The starting design was a 67-residue minibinder that laid two helices against hydroxymethylglutaryl-CoA reductase from the Terrabacteria group.

Target sequence, possibly a single domain of the enzyme: MPSFLLKRLYVKGSLRNNDDGFQLQLRNSLGSGYAREMLPLTLDGQEIPKENCSFVVEGKETRFTQVSPENPFTLALNRDTTLLVKGQTLSPGAHRIGIGFIVQGIGPLSFEVTDVLGDPV

Starting binder: MRFRVSITARDEDELVEKLRRVYRRMRRAAGSSEERRRKVDIAFWGLIARVERARGRLTSSEDFSLD

The predicted pose of the binder on its target:
């Protein structure tokens, strides 16, 4: 079932290639949350190895593999998060990106967005 | 203290606005305690998940404790 609240985390128009791969942005306008684990991103239905996924908050990059209950991914209210994928760039056009995490107290939550690849960073 | 939250909204924007008000209310009740603030954040995301699953009804209710 497609998500309607979780999709609001995604910043439309933020899908872009960079030097090493591609990136997209989230901005949380709901409330601060804590994920004890990040799930691998998916690209057009295909899982991207977790080792190739990271996020940047306030200039600090953290790999998805570094997230744990003791070092959670904090999705702070009104803060930009850039999700980074290395090792592959995207072709022009629309792509489906799946995003998921295991939220403390709840379990897995995930959503999928479709966006058109913008100009490179 | 326990919170009972019941939300009814006509559309997604109204729902999000009401949820933000609930969140601010919960955070105020937690005061300066980091432990209580964390409990609030976790409980609020439980509410988000419940509202997500009940999309067609646009009504959600949840009780939680700040102890």
């Amino acid at each position: 079932m497609p998500s309607f609240l979780l999709k609001r985390l995604y910043v439309k128009g933020s899908l872009r290639n960079n030097d090493d791969g591609f990136q997209l942005q989230l901005r949380n306008s709901l409330g601060s949350g804590y994920a004890r684990e990040m799930l691998p991103l998916t690209l057009d239905g295909q899982e991207i190895p977790k080792e190739n996924c990271s996020f940047v908050v306030e200039g600090k990059e953290t790999r998805f593999t570094q997230v744990s209950p003791e070092n959670p991914f904090t999705l702070a209210l009104n803060r930009d998060t850039t999700l980074l994928v290395k090792g592959q760039t995207l072709s022009p056009g629309a792509h489906r990106i799946g995003i998921g995490f295991i939220v403390q107290g709840i379990g897995p939550l995930s959503f999928e967005v479709t966006d058109v690849l913008g100009d490179p960073v | 203290m326990r919170f009972r939250v019941s939300i009814t909204a006509r559309d997604e924007d109204e729902l999000v606005e009401k949820l933000r008000r609930v969140y601010r209310r919960m955070r105020r009740a937690a005061g300066s305690s980091e432990e209580r603030r964390r409990k609030v954040d976790i409980a609020f995301w439980g509410l988000i998940a419940r509202v997500e699953r009940a999309r067609g009804r646009l009504t959600s209710s949840e009780d939680f404790s700040l102890d």

All structures and binding effects described here were predicted by computation, and none was measured.

The binder's first helix ran from target F4, L5 and R8 to the target loop spanning S29 to S32. Its second helix met the same loop, with binder W45 lying among target L6, L30, G33 and L109. One end of that helix reached target Y34 and Q104, and the other reached target S3 to L5. Each variant was made from, and compared with, the best design so far, called the baseline. Replacements always refer to the binder.

## Variant 1: Y23H + W45V

Y23H + W45V ranked far worse than the starting design. Y23, in the first helix, had rested against target G31 and L77 and hydrogen-bonded to the S32 backbone. W45 had combined its nonpolar contacts with hydrogen bonds to the target backbone at G31 and S32. The smaller side chains probably could not span these distances, but the variant could not be placed reliably on the target, and the effects of the two replacements could not be separated.

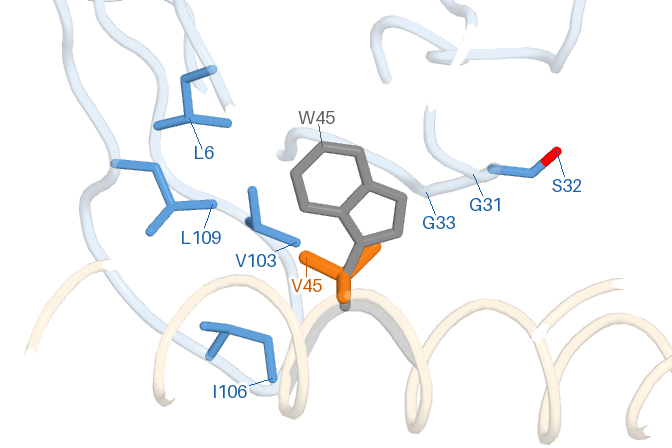
W45V is shown with the old side chain in gray, the new one in orange, and target residues including L6, G31, S32 and L109 in blue. Each close-up shows one of several predicted models, with close polar atoms joined by dashes; only those that persist from model to model count as bonds in the text.

## Variant 2: F44Y + W45S

The second-helix pair F44Y + W45S was predicted to bind worse. Y44 still lay against target L30 and G31 and added a hydrogen bond to the L30 backbone. S45 bonded to the backbone of target Y34 but gave up the tryptophan's contacts. Elsewhere, binder Y23 lost its bond to target S32, and binder D41 switched its bond from target Y34 to S32. The new polar contacts apparently did not repay these losses.

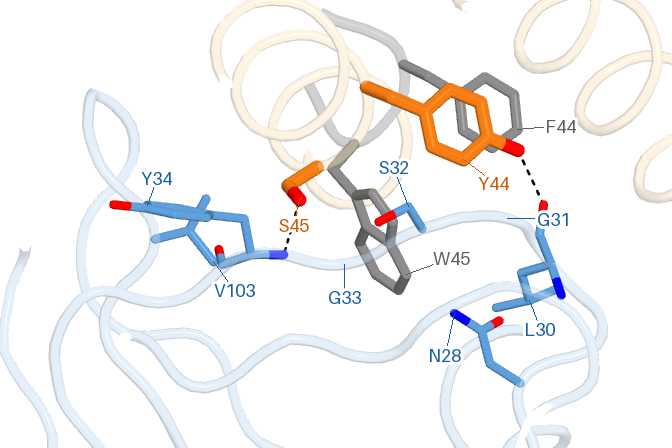
F44Y + W45S is shown beside target residues including L30, G31, S32 and Y34.

## Variant 3: E12Q

E12Q left predicted affinity about unchanged and was not kept. In the first helix, the glutamate had touched target F4 and R8, forming a salt bridge with the latter. Glutamine retained only the F4 contact, while binder E52 gained a bond to the backbone of target L6. The salt bridge seemed to contribute little overall, as is common when water competes for both charges.

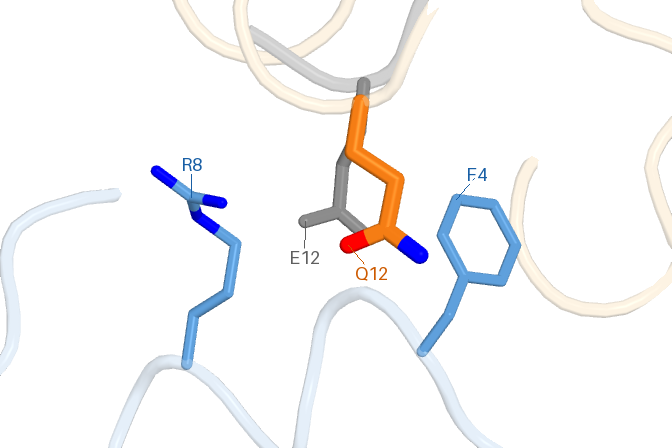
E12Q is shown with target F4 and R8.

## Variant 4: E52I

E52I scored above the starting design and became the baseline. Near the end of the second helix, E52 had hydrogen-bonded to target S3 and the backbone of F4 and L5. Isoleucine instead nestled against target L5 and L6, and the salt bridge from binder E12 to target R8 disappeared. A nonpolar side chain plausibly suited these leucines better than a carboxylate, which must shed water to make its bonds.

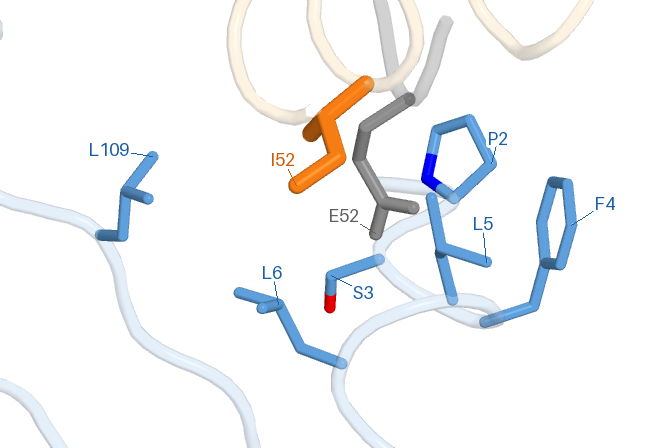
E52I is shown with target residues including S3, F4, L5 and L6.

## Variant 5: V40A

With V40A, predicted affinity increased, and the replacement was carried forward. Neither valine nor alanine at this second-helix position made lasting contact with the target, so the interface did not explain the gain. Alanine's greater preference for helices may have helped.

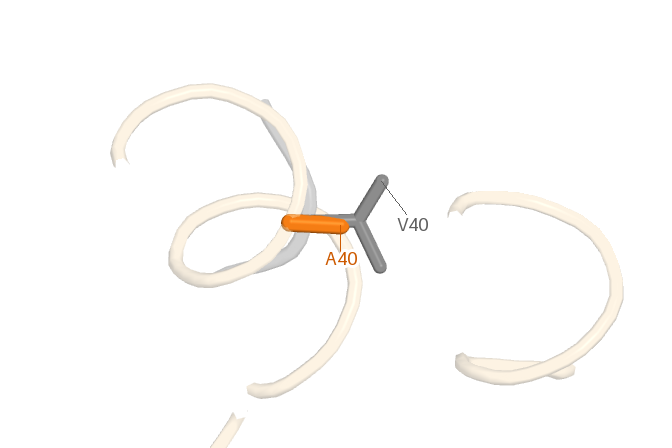
V40A is shown with no target residue near enough to draw.

## Variant 6: R37A

R37A ranked about level with the baseline and was set aside. This position, also in the second helix, had no persistent target partner before or after, so removing the charge apparently cost little.

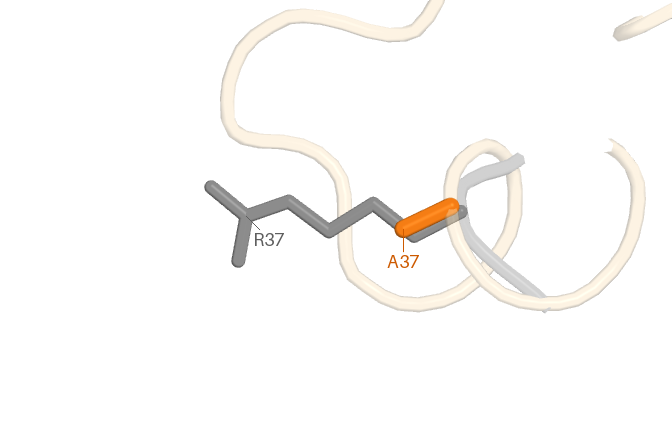
R37A is shown without any target residue in range.

## Variant 7: F3Y

F3Y made no appreciable difference to the score, and the baseline stood. The residue lay in the binder's first strand, where the ring made no regular contact with the target, with or without the added hydroxyl.

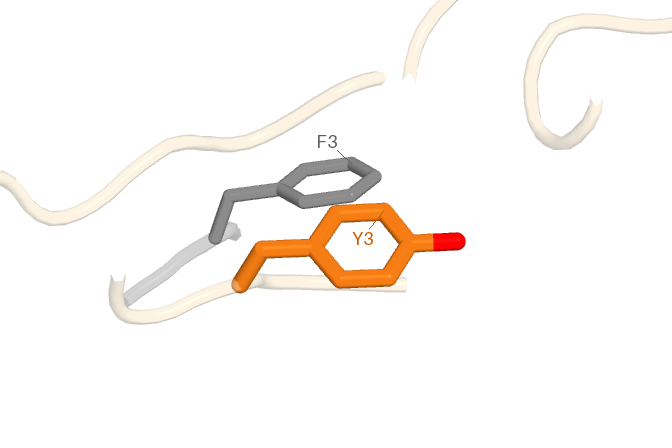
F3Y is shown with the target too distant to draw.

## Variant 8: I42A

I42A was inferior by the score. From the second helix, isoleucine had grazed target Y34, Q104, G105 and I106, whereas alanine only brushed I106. Binder R38 also lost its hydrogen bond to target Q104. The larger side chain may have mattered both for its light contacts and for keeping a neighbor in position.

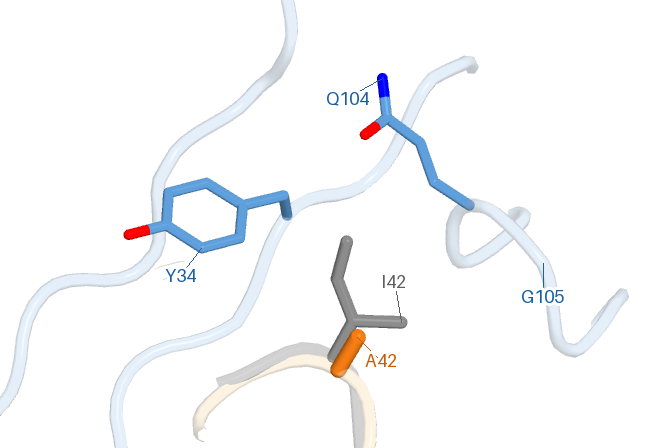
I42A is shown with target Y34, Q104 and G105.

## Variant 9: F44L

Predicted affinity decreased with F44L. Phenylalanine had covered target L30 and G31, but leucine reached only G31. Binder W45 and I48 picked up contact with target L30, while binder Y23 lost touch with target L77. A broad, flat ring seemed to fit this loop better than a branched side chain.

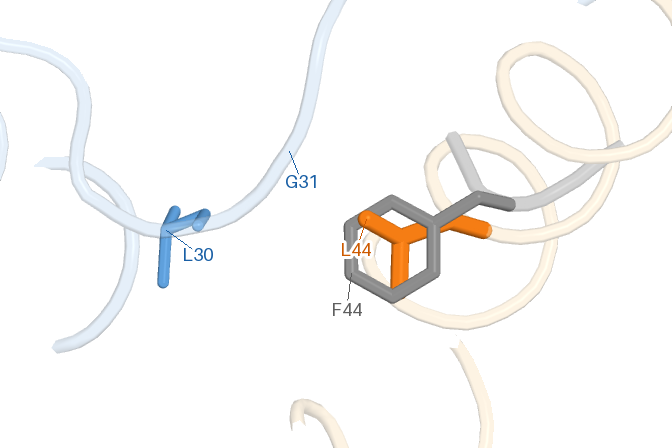
F44L is shown against target L30 and G31.

## Variant 10: G56A

G56A scored about the same as the baseline and was not retained. Glycine, in the loop after the second helix, had made glancing contact with target P2, and alanine had no steady partner. That peripheral contact appeared dispensable.

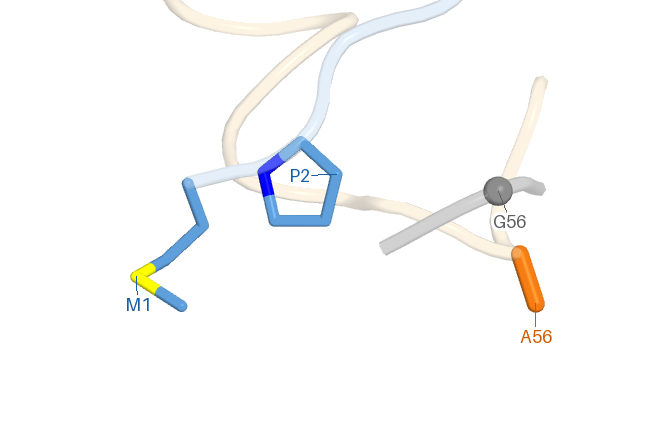
G56A is shown near target M1 and P2.

## Variant 11: G46Q + S60G

G46Q + S60G was predicted to bind better, and both replacements entered the baseline. In the second helix, G46 had only skimmed target I106, whereas glutamine reached the backbone of target G105 and formed a hydrogen bond. Binder I42 and A49 also settled against target Q104 and I106, respectively. Position 60, in the second strand, had no lasting target contact in either form. The contacts pointed toward Q46, although no variant tested either replacement alone.

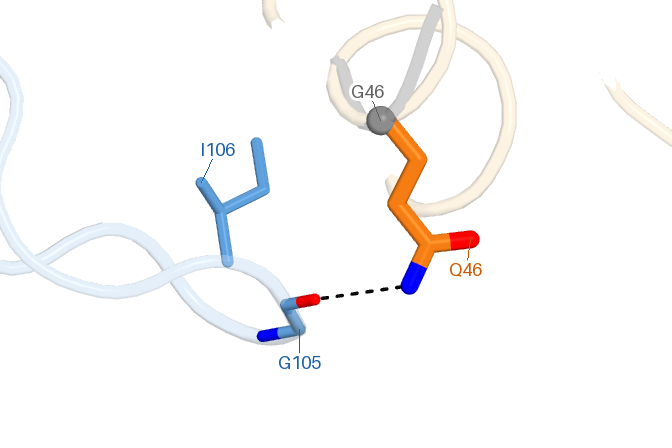
G46Q is shown with target G105 and I106.

## Variant 12: Y23F

Y23F scored far below the baseline. Phenylalanine preserved the ring's contacts with target G31 and L77 but lacked the hydroxyl that had bonded to the backbone of target S32. With no other contact changed, that hydrogen bond was the likely source of the difference. A backbone polar group can be costly to cover without offering it a partner.

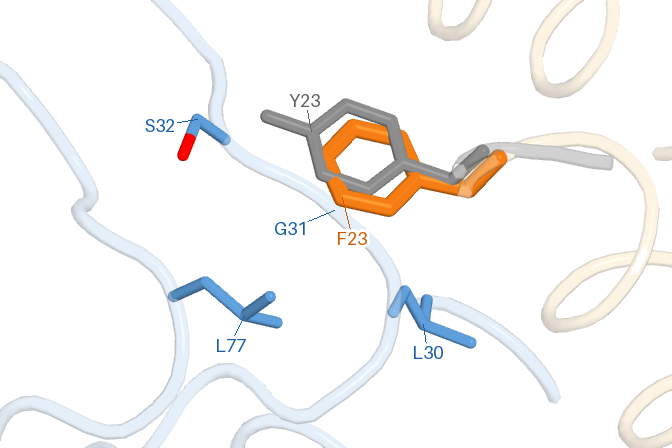
Y23F is shown with target L30, G31, S32 and L77.

## Variant 13: W45L + R55I

W45L + R55I was far inferior by the score. W45 had lain against target L6, G33 and L109 while bonding to the G31 and S32 backbone, whereas binder loop residue R55 had only brushed target M1. No trustworthy bound arrangement emerged for the variant. Leucine lacks the indole's breadth and hydrogen-bond donor, making W45L the likelier cause, though R55I could have contributed.

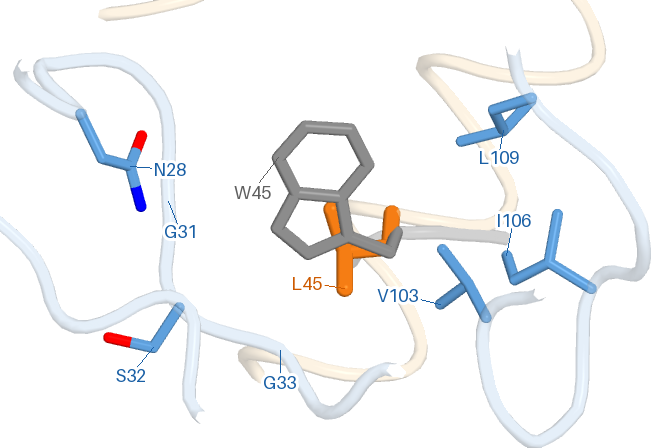
W45L is shown among target residues including G31, S32, G33 and L109.

## Variant 14: L19W + Y23Q

Predicted affinity decreased sharply with L19W + Y23Q. L19, in the first helix, had touched target L5, and Y23 had joined target G31, S32 and L77. The variant's placement was too uncertain to assign new contacts. Tryptophan may have crowded the site, flexible glutamine may have been a poor substitute for a hydroxyl held on a rigid ring, or both.

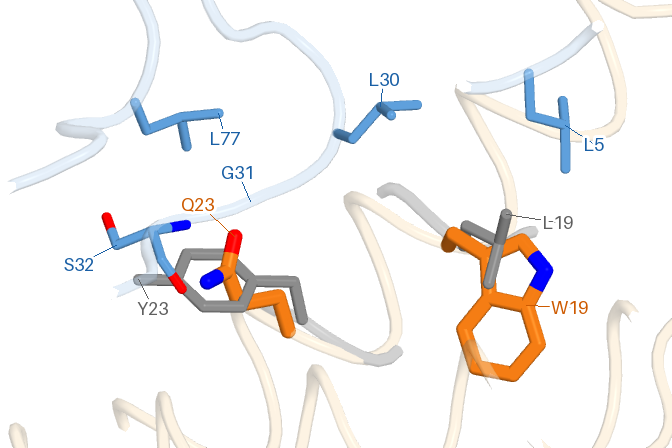
L19W + Y23Q is shown with target L5, L30, G31, S32 and L77.

## Variant 15: F3Y + R20Q

F3Y + R20Q ranked better and became the baseline. In the first helix, R20 had bonded to both the side chain and backbone of target S29, but had also brought its positive charge close to target R8. Glutamine kept the backbone bond without the charge, although binder D13 lost its salt bridge to target R8. Y3 again had no steady target contact. Because F3Y alone had been neutral on an earlier baseline, relief of repulsion by R20Q was the more plausible explanation.

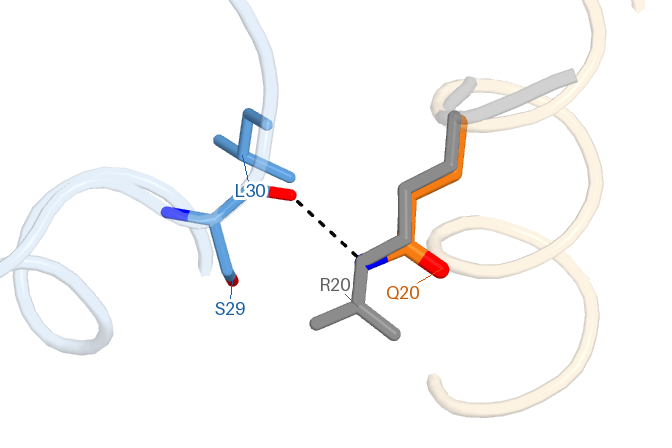
R20Q is shown with target S29 and L30.

## Variant 16: M1Q + V22I

M1Q + V22I ranked worse and was not adopted. Neither the binder's N-terminal residue nor position 22 in its first helix engaged the target consistently, before or after. Binder D13 even regained its salt bridge to target R8, so the contacts left the decline unexplained.

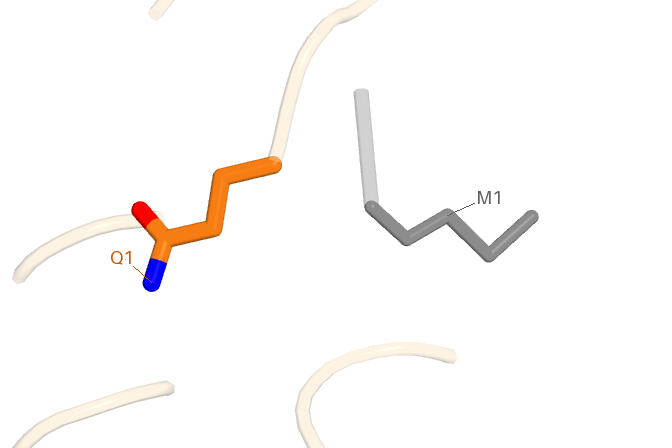
M1Q is shown with the old binder overlaid on the new pose and no target residue close enough to draw.

## The resulting design

The best design carried F3Y + R20Q + V40A + G46Q + E52I + S60G. It ranked far better than the start, and its interface was predicted with confidence.

Final binder: MRYRVSITARDEDELVEKLQRVYRRMRRAAGSSEERRRKADIAFWQLIARVIRARGRLTGSEDFSLD

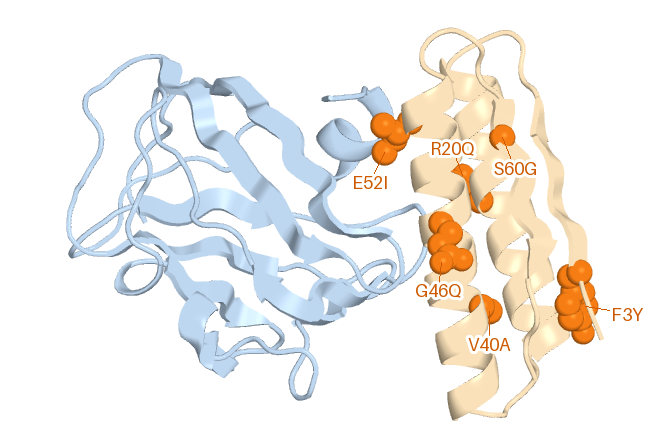
The whole final complex is shown with the target in pale blue, the binder in pale orange, and side chains that differ from the start as orange spheres.

Above all, the predictions favored aromatic side chains against the target loop around L30 to S32. Binder position 23 called for tyrosine, with its hydroxyl bonded to the target backbone, and position 44 preferred phenylalanine to leucine. Tryptophan appeared important at 45, although it was only ever replaced alongside another residue.

Around this core, the predictions favored isoleucine at binder position 52, beside the target's N-terminal leucines, and isoleucine over alanine at 42, near target Q104. On the less direct evidence of paired replacements, they also favored neutral glutamines at binder positions 20 and 46, bonding to the target backbone at S29 and G105. Alanine was preferred at binder position 40 without an evident interface role, while salt bridges to target R8 seemed dispensable. The changes to avoid, by these predictions, were removing the binder's Y23 hydroxyl, shrinking its side chains at 42, 44 or 45 and, probably, placing a positive charge beside target R8.